The target is a type III secretion protein from an unclassified Pseudomonas, possibly a single domain of it: MDAQLNQQCATLRAMSSAEAAQWLLREYPAASPASAVALQLIPHRSWQRSEQRLLAEHYLTLSFASARPYQAFCSIMPTRVLADWVAQRLPQSPRDRSLLAYLLLPTLKQNTRTERDAEAMERLAQALRDKAESDPEHTADE

The starting design was a 63-residue minibinder: MYRRGDLTARAVLHPSGLSYTIIVTDARGNELTRKIDPAQTAEELRQSQKSLVDFYEATYLRR

Folding the sequences together gives this model.
Amino acid sequence: MDAQLNQQCATLRAMSSAEAAQWLLREYPAASPASAVALQLIPHRSWQRSEQRLLAEHYLTLSFASARPYQAFCSIMPTRVLADWVAQRLPQSPRDRSLLAYLLLPTLKQNTRTERDAEAMERLAQALRDKAESDPEHTADE
Amino acid sequence: MYRRGDLTARAVLHPSGLSYTIIVTDARGNELTRKIDPAQTAEELRQSQKSLVDFYEATYLRR
């Protein structure tokens, strides 16, 4: 991690959870390519539950090309919270959902430690099955 | 760029200069996907390119 990124991490750690989240949203707007920098900074401090959700709502688009953003959010949120959050926001495209499951589920499974985590993982698995059953491509033809 | 079998992934810098788009094509040049990626280093970009190619190789071209 370069010197500028190290300095930004130090700045974030000096703030409260709420201040740090607002700083990220101001400096690296989620609706811009600059959000990539925020995704690199997020795993380098702890966050209160409200900021964990806020940051996911703004930065975790569920359309990433690699597991790294999902791993970053797994490192700051309980597995059960992240799994339930994702279950309510599944991509509409079957292919995007398959890529999401391919990248996210192994990471969540590695971080499943409690019965509550396992229950949330089952809810996510059920949501994925329900969404797949409603897809036109999975409807049986006669 | 990353290539596996008939698939090629390329990373194209977004015009803003702040992020990359990862594009996967097949041997005929058909675009299978494009994704905005938060990777900031060459190693992170390589991992993103490999991840998408491996996914598409495992799920898309085995038909």

The site comprised the target's loop from S63 to S66 and nearby helical residues, including P33, A36, R68, P69 and the stretch from R95 to Y102. The binder met it mainly with its fourth strand and its helix. All structures and binding outcomes here were computed, not measured.

Trial 1 changed F to M at position 55, and the predicted effect on target engagement was a large reduction. The binder's helical F55 had rested against the target's S98, L99 and Y102, whereas the variant could not be placed reliably. A flexible methionine probably filled this surface less well than a ring.

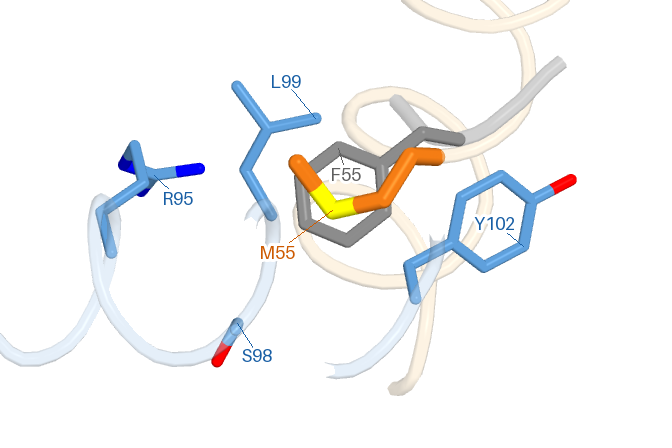
F to M at position 55, with the target's R95, S98, L99 and Y102 (old side chain gray, new orange, target blue). Each close-up shows one of several predicted models, with close polar atoms joined by dashes; only those that persist from model to model count as bonds in the text.

Trial 2 combined D to N at position 37 with Y to H at position 56, rendering the binder far less sticky in the prediction. Strand residue D37 had grazed the target's A65 and S66, and helical Y56 had leaned on its R95. No dependable binding arrangement emerged, and neither substitution could be blamed alone.

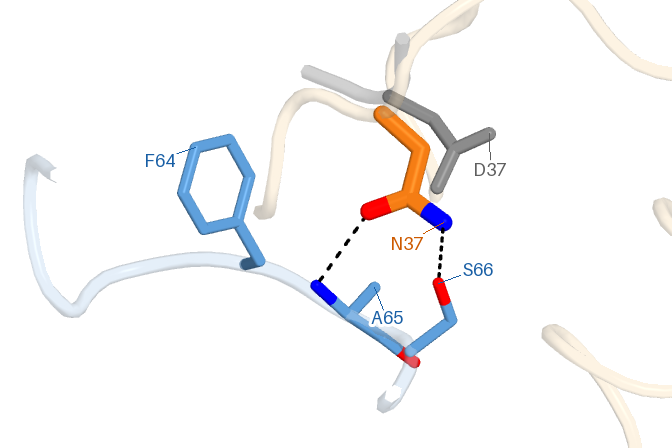
D to N at position 37, with the target's F64, A65 and S66.

Trial 3, K to N at position 35, was a predicted loss for binding. The asparagine hydrogen-bonded to the target's S63 backbone, and its strand neighbors gained contacts, but the lysine's salt bridge to the target's D96 disappeared. The charge pair was apparently worth more.

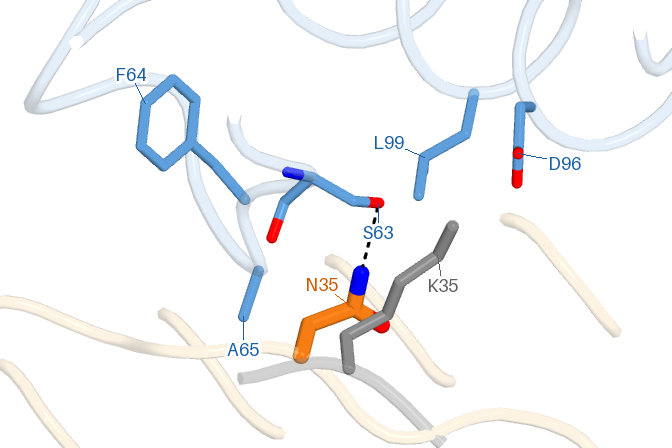
K to N at position 35, with the target's S63, F64, A65, D96 and L99.

Trial 4 paired Q to Y at position 47 with Y to E at position 56, which our model estimated boosted binding. Y47 traded a hydrogen bond to the target's R68 for packing against S66 and R68. E56 formed a salt bridge with the target's R95, and the binder's E44 gained one with R68. Pairing these arginines with acids plausibly helped, though the credit was shared. Both substitutions were carried forward.

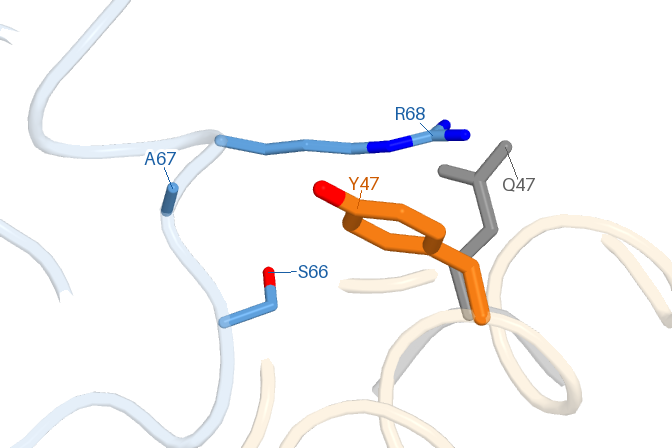
Q to Y at position 47, with the target's S66, A67 and R68.

Trial 5 made L to D at position 18, L to F at position 32 and Q to F at position 40, and the computed verdict was sharply reduced binding. D18 lost the leucine's hydrophobic contact with the target's P33 and A34, while both phenylalanines only skimmed the surface. The binder shifted, and its R34 replaced K35 as partner to the target's D96.

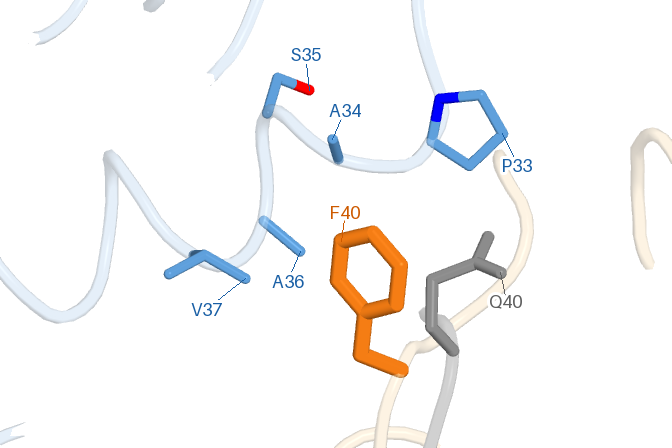
Q to F at position 40, old binder overlaid on the new pose, with the target's P33 through V37.

Trial 6 changed L to K at position 61, leaving predicted engagement comparable to the best design so far. Neither side chain made lasting contact with the target, which probably explained the indifference. The leucine stayed.

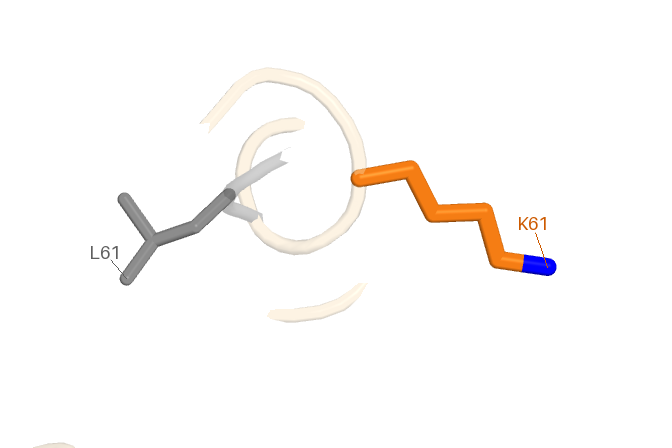
L to K at position 61, old binder overlaid on the new pose, with no target residue close enough to draw.

Trial 7, S to N at position 51 with A to L at position 58, made the modelled binder much less sticky. S51 had hydrogen-bonded to the target's A65 backbone; N51 lost that bond, and the binder's L52 lost contact with A65. L58 met the target's Y102, as alanine had. The larger side chains may have held the helix away from the loop.

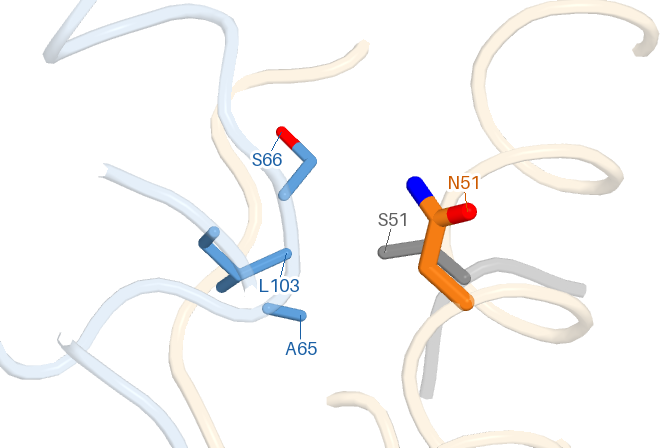
S to N at position 51, with the target's A65, S66 and L103.

Trial 8, R to M at position 62, amounted to a large predicted loss. This loop arginine had only brushed the target's terminal D141 and E142. With methionine, that contact vanished and the binder shifted. Charge attraction may have mattered, but such faint contacts did not explain the size of the drop.

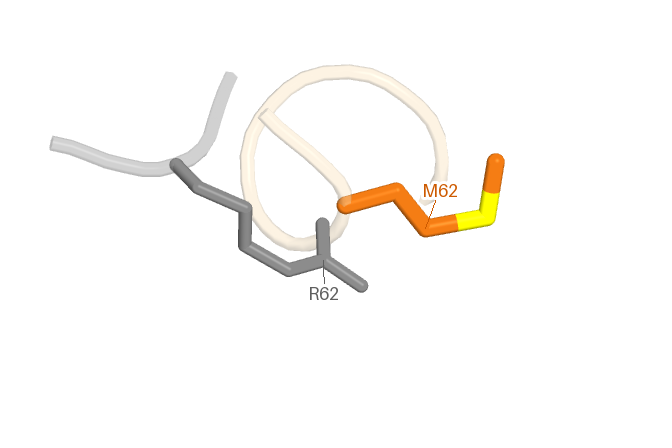
R to M at position 62, old binder overlaid on the new pose, with no target residue close enough to draw.

Trial 9 changed F to W at position 55, and the model estimated stronger binding. Tryptophan kept the contacts with the target's S98, L99 and Y102, reached R95 and hydrogen-bonded to S98. Together with the methionine result, this suggested a surface suited to a broad ring, ideally one bearing a hydrogen-bond donor. W55 joined the best design so far.

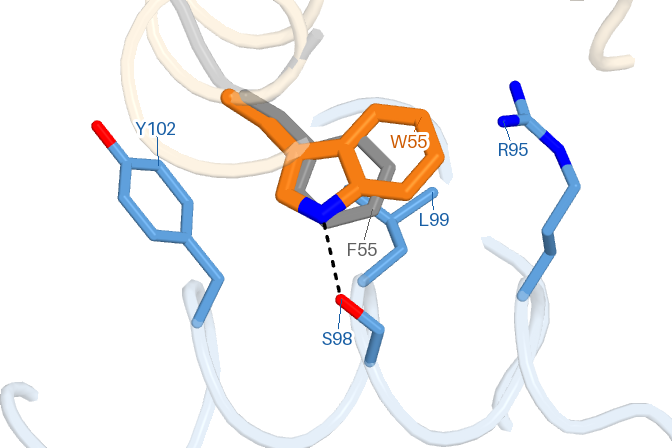
F to W at position 55, with the target's R95, S98, L99 and Y102.

Trial 10 combined P to T at position 38, E to A at position 44 and S to N at position 48; the predicted verdict was much weaker binding. Proline had touched the target's A36, L39, F64 and P69, but threonine kept only A36. A44 gave up the salt bridge to R68. Although N48 settled against the target's S66, the binder's Y47 and S51 lost contacts, suggesting a general loosening.

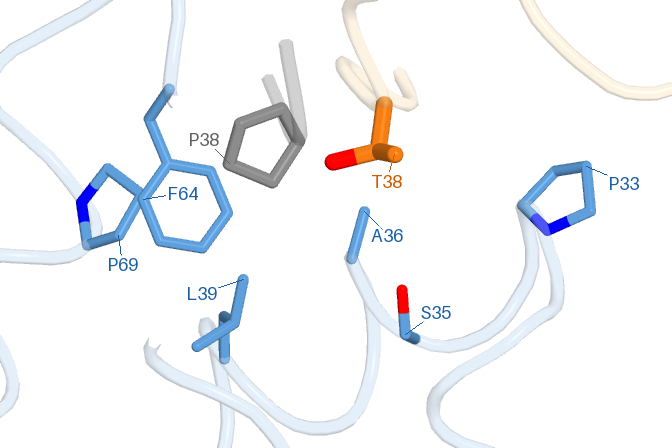
P to T at position 38, with the target's P33, S35, A36, L39, F64 and P69.

Trial 11 made L to K at position 18, E to Y at position 44 and Y to T at position 47, and computed engagement fell steeply. The variant had no trustworthy placement. It had removed both the acid and the ring that held the target's R68, along with the leucine beside P33 and A34, so several causes were possible.

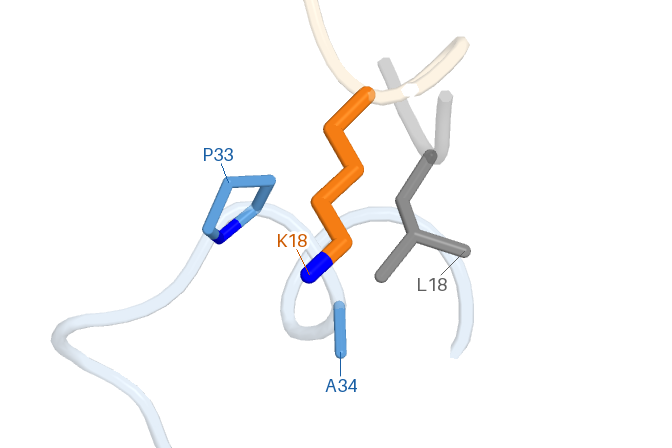
L to K at position 18, variant overlaid on the earlier pose, with the target's P33 and A34.

Trial 12 introduced P to Y at position 38, S to V at position 48 and Y to L at position 60, making the binder stickier in the prediction. Y38 spread across the target's A36, L39, Q40, R68 and P69, with its backbone hydrogen-bonding to R68. V48 sat more firmly against the target's S66 than serine had, and the binder's D37 gained hydrogen bonds there. These gains apparently outweighed the loss of Y60's contacts with R95 and S98 and of L18's with P33 and A34. All three substitutions were kept.

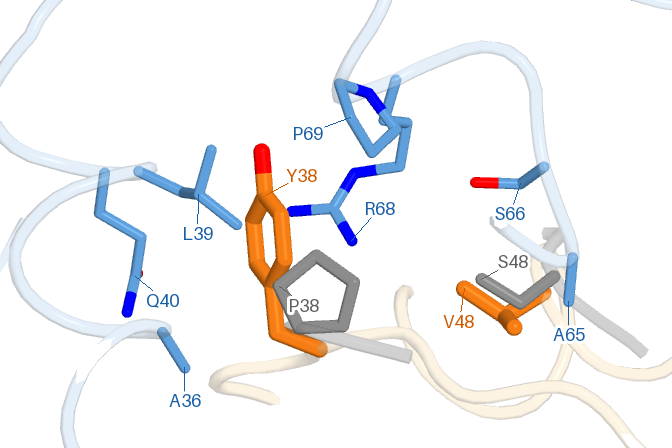
P to Y at position 38 and S to V at position 48, with the target's A36, L39, Q40, A65, S66, R68 and P69.

Trial 13, H to F at position 14, K to L at position 35 and Q to N at position 40, was a heavy predicted loss. F14 still met the target's P33. L35 lay against the loop but could not pair with D96, echoing trial 3. The shorter N40 lost the hydrogen bond between the binder's Q40 and the target's Q40.

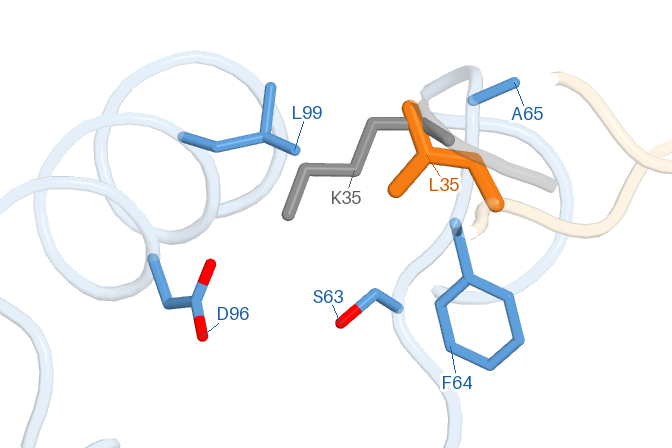
K to L at position 35, with the target's S63, F64, A65, D96 and L99.

Trial 14 paired D to E at position 54 with E to W at position 56, which the model estimated greatly diminished binding. Either acid at position 54 merely grazed the target's Y102. W56 replaced the salt bridge to R95 with packing, and the binder's T33 lost its hydrogen bond to that arginine, making position 56 the likelier cause.

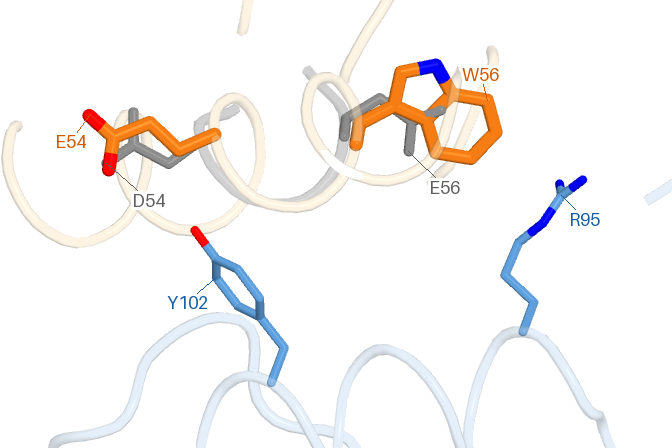
E to W at position 56 and D to E at position 54, with the target's R95 and Y102.

Trial 15 changed only E to F at position 56, and the computed verdict was reduced binding. Again a ring lay against the target's R95, while the salt bridge and the bond from the binder's T33 disappeared. This isolated substitution supported the inference that R95 preferred an acidic partner here.

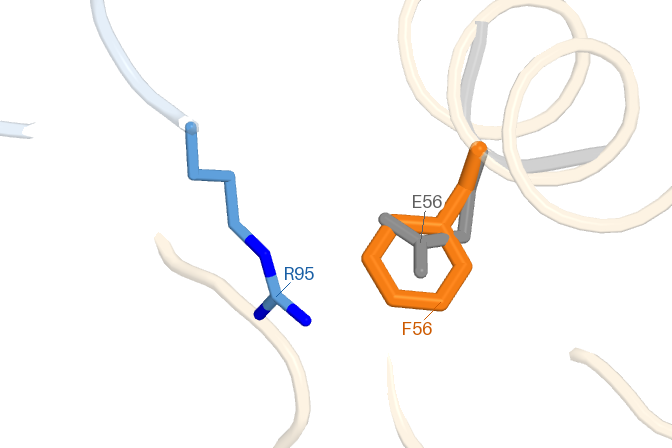
E to F at position 56, with the target's R95.

Trial 16 made L to E at position 32, D to T at position 37 and Q to R at position 40, strongly reducing predicted engagement. Position 32 lost its backbone hydrogen bond to the target's R95. T37 still bonded to S66 but lacked aspartate's bonds to the backbone of A65 and S66. R40 brought a positive charge close to the target's R68, probably causing repulsion.

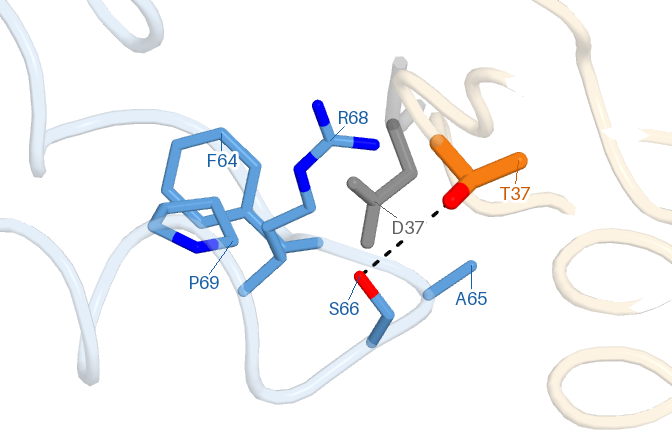
D to T at position 37, with the target's F64, A65, S66, R68 and P69.

Trial 17 combined D to N at position 37 with T to I at position 59, leaving the modelled binder far less sticky. T59 had only brushed the target's R95 and S98, whereas D37 had gripped the loop. As in trial 2, a variant carrying N37 could not be placed with confidence. The carboxylate probably mattered, though it was never replaced alone.

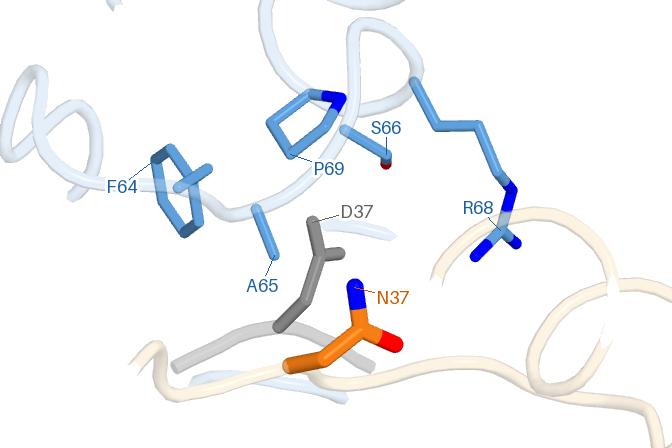
D to N at position 37, variant overlaid on the earlier pose, with the target's F64, A65, S66, R68 and P69.

The best design overall came from trial 12 and carried Y38, Y47, V48, W55, E56 and L60. It had a confidently modelled interface and was predicted to bind far better than the start: MYRRGDLTARAVLHPSGLSYTIIVTDARGNELTRKIDYAQTAEELRYVQKSLVDWEEATLLRR

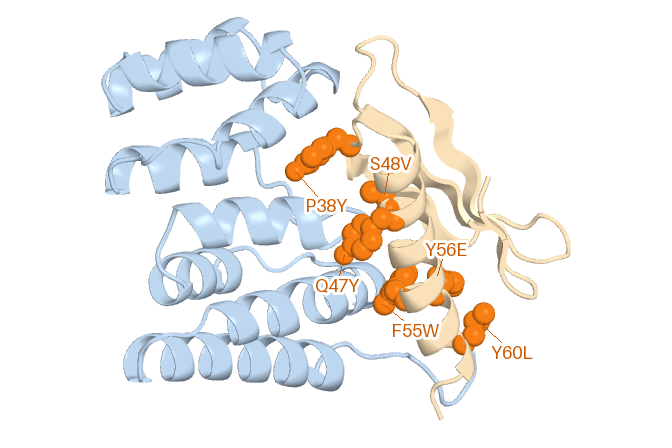
The final complex, target pale blue and binder pale orange, with side chains that differ from the start as orange spheres.

The predictions favored a binder that matched this target's charges: lysine at position 35 for the target's D96, and glutamates at positions 44 and 56 for its R68 and R95. Against the target's loop, they favored aspartate at position 37 and a small serine at position 51, both bonding to backbone. Aromatic side chains supplied broad contact, with tryptophan at position 55 over the target's S98, L99 and Y102, and tyrosines at positions 38 and 47 beside its R68. The evidence was most direct at positions 35, 55 and 56, which were changed singly.

The predictions argued against trading salt bridges for neutral contacts, putting methionine at position 55 or 62 and, more tentatively, crowding position 51 or placing a positive charge near the target's R68.